The target was a bacterial protein containing a GntR-type helix-turn-helix domain. The site lay across a hydrophobic helical surface, the loops beside it and the C-terminal end of the chain.

Target sequence: MIQLNYRDARPIYEQVRDGLRHLVVTGALQAGDKLPSVRALASSLAINPNTIQRAYESLEQEGYLYTVAGKGSFAAPQADVNAARRDRLLREFDASAAELLFLGMTAGELAGRLEAAARQTVREERSYD

Starting nanobody: QVQLVETGGGLVQTGGSLRLSCKASGRLFFFQTMGWFRQAPGKERDFVAKIGISGRKITYADSVKGRFTISRDNASNMVYLLMNNLKPEDTAVYYCAAKDLLFPRPSPDLGMDYWGQGTQVTVSS

Numbering runs sequentially along each chain and follows no antibody scheme. All structures and binding outcomes here were computed, and none was measured. Each trial was built on and compared with the reference, meaning the best design up to that point. Substitutions always refer to the binder.

Trial 1 made R27Q/L28V/L101H/L102Y. In CDR1, R27 had grazed target Q3 and S44, while L28 lay against target P36, L41 and S44, with a backbone hydrogen bond to S44. In CDR3, L101 had touched target L23, and L102 target G19 and L20. With these in place, the binder was predicted to underperform the reference. It could not be placed reliably on the target. Reshaping several leucine contacts at once may have spoiled the fit.

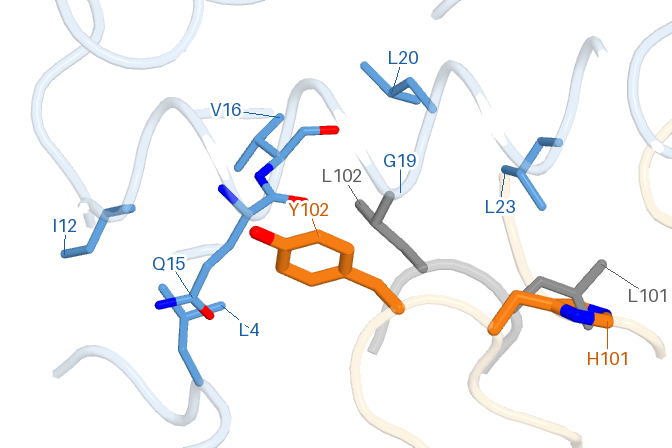
L102Y and L101H near target G19, L20 and L23, with the variant laid onto the earlier pose, old side chains gray, new ones orange and target residues blue. Only one of the repeated predictions is pictured each time, with dashes for its possible hydrogen bonds; a bond that most other predictions lack is treated as absent in the text.

Trial 2 made L28Y/I53L/K57S/L102T. Besides the leucine contacts just described, CDR2's I53 had rested on target A28 and L29, and K57 on target Y128. The set yielded a looser predicted binder, with no dependable pose. Threonine is shorter and more polar than leucine and might cover target L20 poorly, but its effect was not isolated.

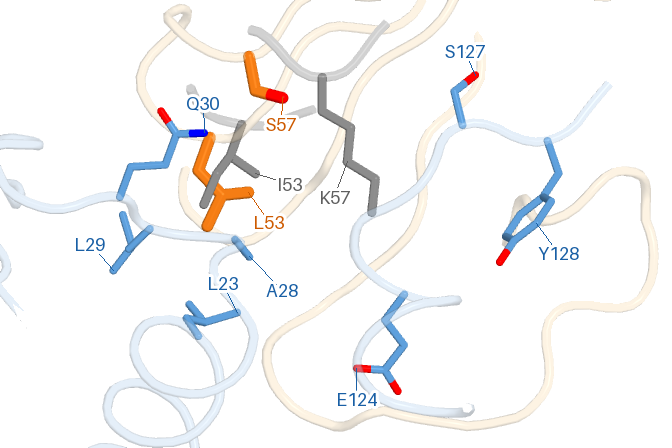
I53L and K57S with target L23, A28, L29, Q30 and Y128.

Trial 3 made K50R in CDR2, where the lysine had no lasting target contact. The variant was classed as affinity-preserving in the prediction. Arginine kept the charge and only brushed target S127, apparently too little to matter.

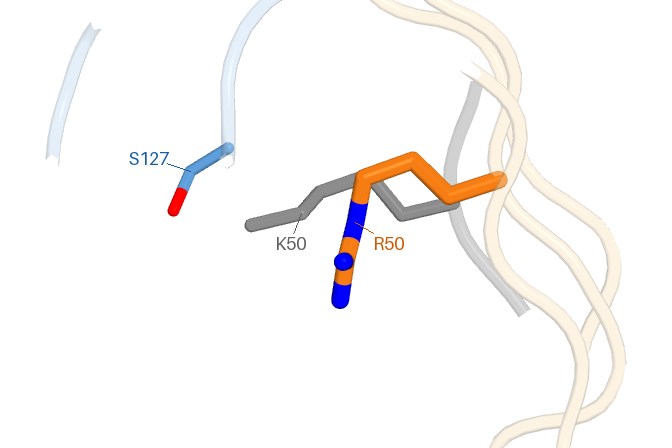
K50R beside target S127.

Trial 4 made G26W/F30Y/R56H/L102Q. G26 had skimmed target S44, F30 had lain on target L29 and P36, and L102 on target G19 and L20. R56 had hydrogen-bonded to target Q30 and formed a salt bridge with target D33. The computed effect was to reduce binding sharply, and no trustworthy pose emerged. Polar groups on hydrophobic contacts, added bulk and removal of the arginine's charge were all plausible costs.

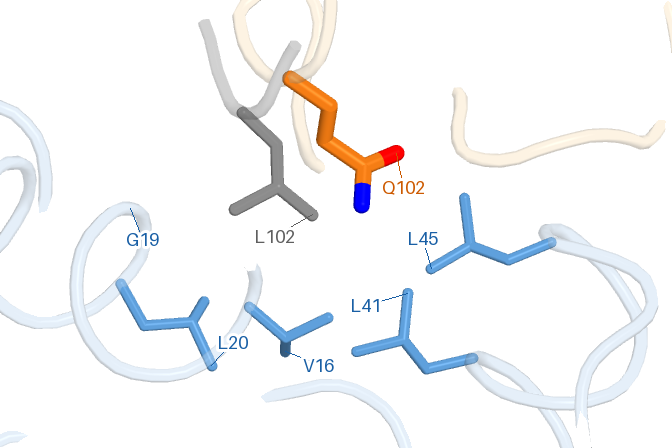
L102Q near target V16, G19 and L20, with the variant laid onto the earlier pose.

Trial 5 made I58R, at a CDR2 position without steady target contact. Computationally, this binder bound comparably to the reference. R58 lightly touched target D129, and binder K57 came to rest against it too. Despite the complementary charges, no salt bridge appeared.

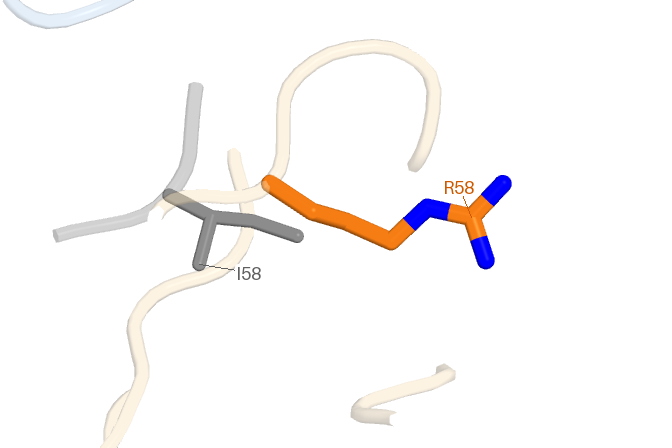
I58R, with no target residue close enough to be drawn.

Trial 6 made T33E in CDR1, where the threonine had no regular contact with the target. With it in place, the binder was predicted to outperform the reference. The glutamate made no steady contact either, and binder L101 lost its packing against target L23, so the contacts did not explain the gain. T33E was carried forward.

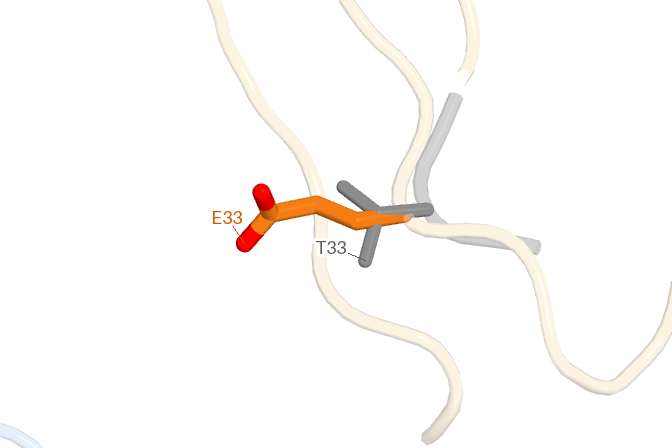
T33E, with no target residue near enough to be drawn.

Trial 7 made K57T. In the new reference, K57 hydrogen-bonded to the backbone of target G27. The substitution yielded a binder predicted to be equivalent to the reference. Threonine held no contact, suggesting that the lysine's hydrogen bond had contributed little.

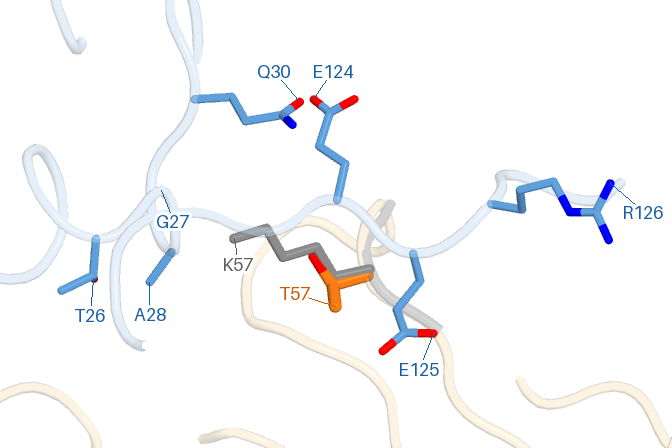
K57T with target G27, A28 and Q30.

Trial 8 made I58T, the isoleucine still having no stable target contact. The prediction rated it affinity-preserving. T58 formed a backbone-to-backbone hydrogen bond with target Y128. Since arginine had also been neutral here, side-chain identity seemed to matter little on its own.

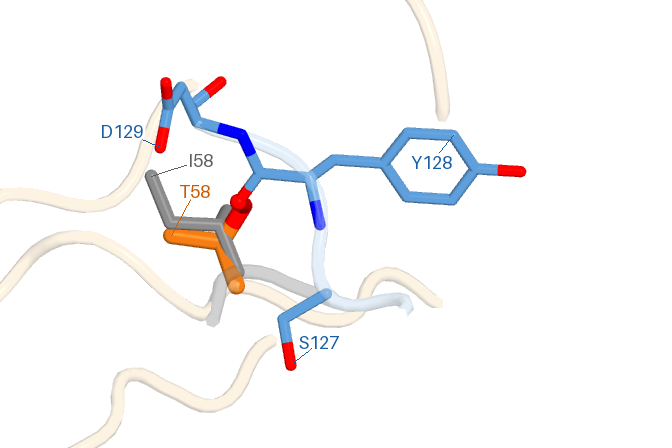
I58T beside target S127, Y128 and D129.

Trial 9 made K50R/G55A/I58R/T59G, all in CDR2. Only T59 had reached the target, grazing Y128. Together they boosted predicted binding. R50 now lay against target Y128, and R58 paired its backbone with that of target D129. G59 skimmed the target's terminal residues, while A55 stayed clear. Binder E33 gained a hydrogen bond to target Y128, binder S54 gained one to target Q30, and binder K57 also leaned on Q30.

K50R and I58R had each been neutral alone, before T33E, so the gain probably depended on the combination or on the other changes. Removing the side chain at 59 may have made room for the target's tail. All four were carried forward.

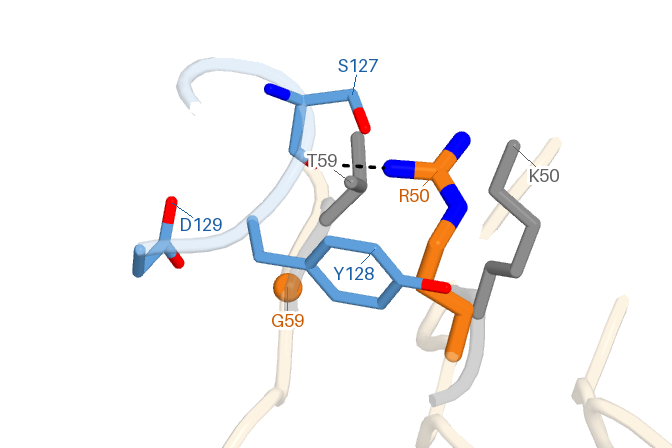
K50R and T59G with target S127, Y128 and D129.

Trial 10 made R27N/F30L/L101Y/L102S. R27 had brushed target Q3, and L101 target L23 and A28. F30 had covered target L29 and P36, and L102 target G19 and L20. Computationally, the variant bound very unfavorably compared with the reference, and its placement was uncertain. Smaller side chains at 30 and 102 may have left hydrophobic surface uncovered.

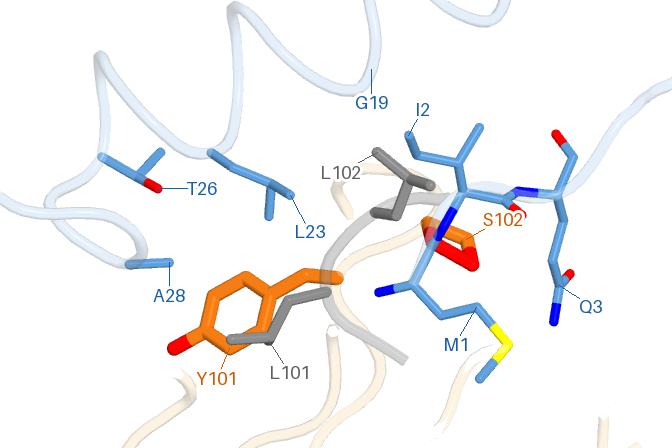
L102S and L101Y near target G19, L23 and A28.

Trial 11 made G52N/F103W. G52 had just reached target Y128, and F103 had sat against target L4 and V16. With both in place, the binder was predicted to fall far short of the reference. No reliable pose was found. Both substitutions added bulk, so crowding at either position was possible.

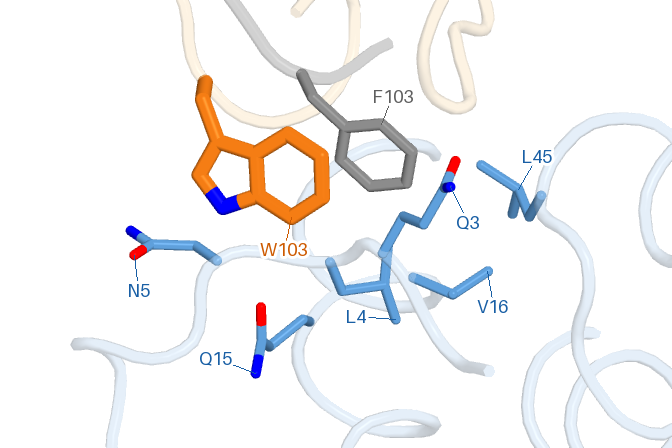
F103W among target L4, Q15, V16 and L45.

Trial 12 made F31I in CDR1, where the ring had nestled among target L20, L23, P36 and L41. This yielded a much looser predicted binder. Isoleucine kept none of those contacts. Its neighbors rearranged, with binder L28 moving from target L41 to L45 and binder F30 reaching L41. As a lone substitution, this gave direct evidence that hydrophobicity was not enough at 31. The pocket probably needed the reach and flat face of the ring.

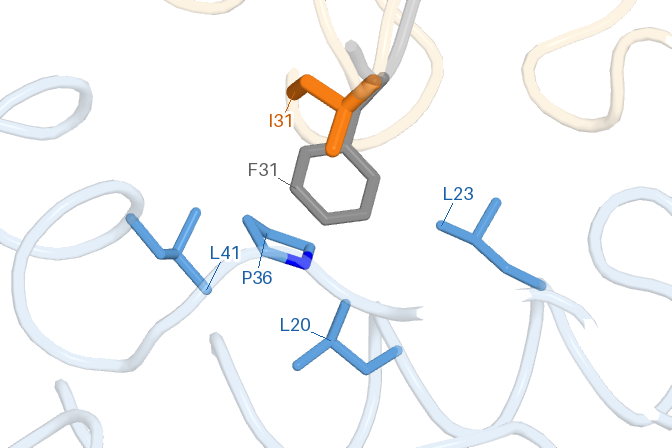
F31I among target L20, L23, P36 and L41.

Trial 13 made E33D/R50Q/I53V/G59F. E33 and R50 had both engaged target Y128, I53 had touched target L23, A28 and L29, and G59 had skimmed the tail. The variant was predicted to be affinity-lowering. D33 and Q50 lost their target contacts, V53 retained only target L29, and F59 settled against target E124 and E125. Binder K57 also left target Y128. Shorter side chains and bulk at 59 may together have loosened the hold on that tyrosine.

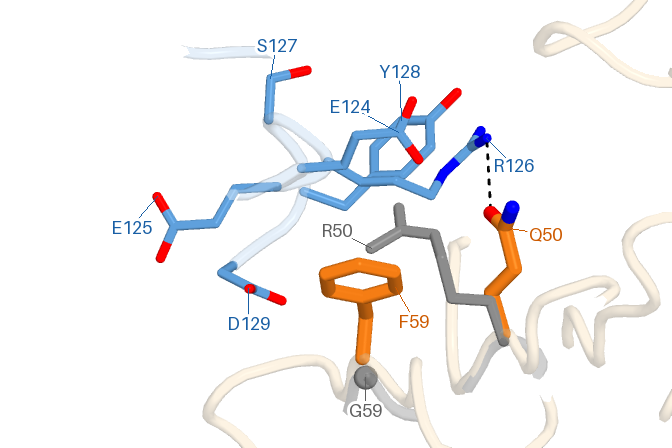
G59F and R50Q with target E124, E125, R126 and Y128.

Trial 14 made K57L/P108G. K57 had hydrogen-bonded to the backbone of target G27 and leaned on target Q30 and Y128, while P108 in CDR3 had no steady contact. The modelled effect was to boost binding. L57 fitted against target A28, Q30 and Y128, and G108 stayed off the target. Binder R27 gained a backbone hydrogen bond to target S44, and binder L28 moved from target L41 to L45. Binder S54 and R56 lost their hydrogen bonds to target Q30.

Leucine plausibly filled the space between the target's loop and tail better than lysine, or the threonine tried earlier. A more flexible CDR3 could also have contributed. Both substitutions were carried forward.

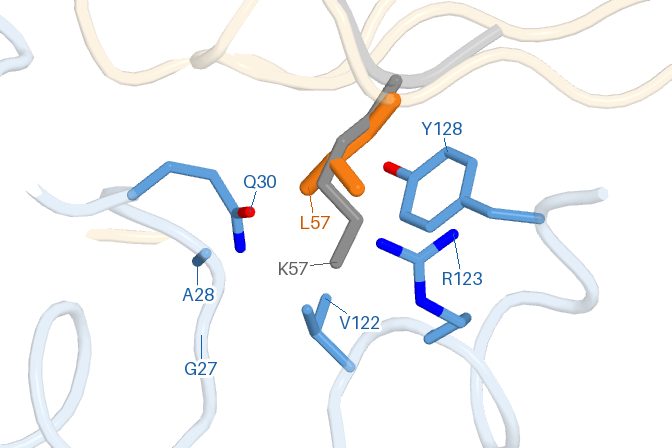
K57L with target G27, A28, Q30 and Y128.

Trial 15 made L57D/D100N. L57 had bridged target A28, Q30 and Y128, whereas D100 in CDR3 had no lasting contact. Computationally, the variant bound unfavorably compared with the reference. D57 formed a salt bridge with target R123, and N100 made no contact. However, binder R50 now sat near the like charge of R123, and binder E33 lost a salt bridge it had by then formed with target R126. The new ion pair apparently did not repay these costs and the lost leucine packing.

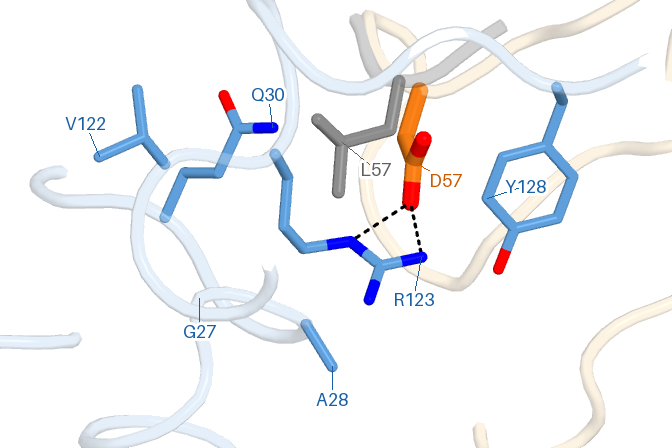
L57D with target A28, Q30, R123 and Y128.

Trial 16 made R27K/L28Y/R56Q/L102P. R27 had bonded through its backbone to target S44, and L28 had touched target L45. R56 had engaged target Q30, A31 and D33, and L102 target G19 and L20. With these in place, the binder was predicted to underperform the reference by a wide margin.

The pose shifted. K27 added a hydrogen bond to target S43, Y28 reached target M1, and Q56 held target D33 by a hydrogen bond instead of a salt bridge. P102 moved to target M1, H22 and L23. Binder F31 lost target P36, and binder E33 lost target R126. Proline may have distorted CDR3, and the new contacts seemed a poor exchange for the old.

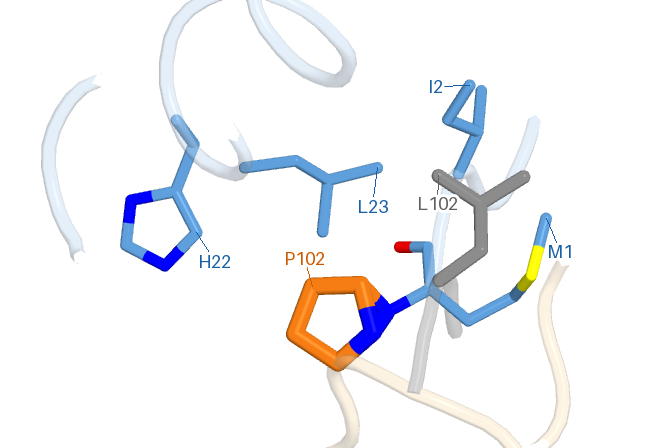
L102P with target M1, I2, H22 and L23, the old binder laid onto the new pose.

Trial 17 made S54N/L57M/F103L/G111Y. S54 had touched target Q30 and hydrogen-bonded to target D33, and L57 had lain against target A28, Q30 and Y128. F103 had covered target L4, Q15, V16 and L45, and G111 had made a backbone hydrogen bond to target R126. The set yielded a far looser predicted binder. N54 made only glancing contacts, M57 moved to target E124 and E125, L103 kept just target Q15 and L45, and Y111 made no steady contact. Binder R58 also lost its backbone bond to target D129. The losses were too widespread to assign to one substitution.

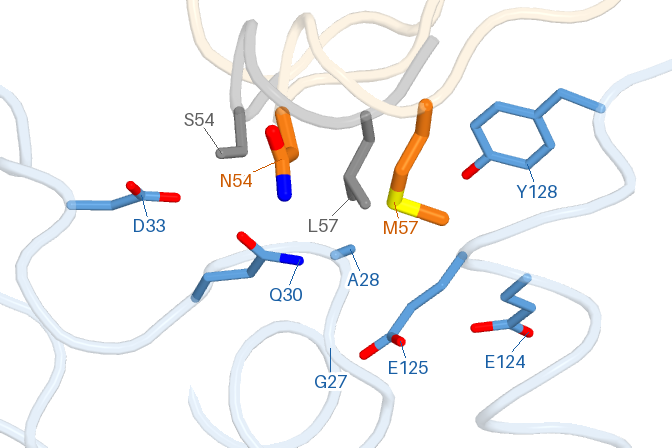
L57M and S54N with target A28, Q30, D33, E124, E125 and Y128.

The best design overall came from trial 14 and carried T33E/K50R/G55A/K57L/I58R/T59G/P108G. It was predicted to bind far better than the starting nanobody, although its modelled interface was only moderately confident.

Final sequence: QVQLVETGGGLVQTGGSLRLSCKASGRLFFFQEMGWFRQAPGKERDFVARIGISARLRGYADSVKGRFTISRDNASNMVYLLMNNLKPEDTAVYYCAAKDLLFPRPSGDLGMDYWGQGTQVTVSS

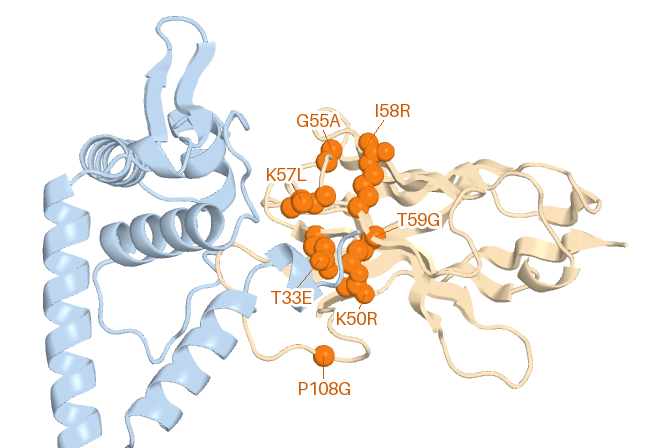
The whole final complex, with the target pale blue, the binder pale orange and side chains that differ from the start as orange spheres.

On the target's hydrophobic surface, the predictions favored keeping the original side chains. The clearest case was binder F31, whose ring sat among target L20, L23, P36 and L41. Around it, binder F30 covered target L29 and P36, L102 covered target G19 and L20, and F103 covered target L4, Q15, V16 and L45. Binder L28 and I53 added contacts with target L45 and L23, respectively. Every variant altering these neighbors fared worse, though always with other substitutions present.

At the target's loop and tail, the predictions favored long charged side chains beside a compact hydrophobic one. Binder E33 paired with target R126 and Y128, and R50 lay against both despite sharing the charge of R126. Binder L57 sat between target A28, Q30 and Y128, while S54 and R56 held target D33. The tail was also secured by backbone bonds from binder R58 and Y60 to target D129 and from G111 to target R126, and by a salt bridge from framework K65 to target D129.

The predictions argued most directly against replacing the ring at 31 with isoleucine. With less certainty, they disfavored polar residues or proline at 102, resizing 103, shortening 33 and 50, aspartate at 57, and bulk at glycines 52, 59 and 111.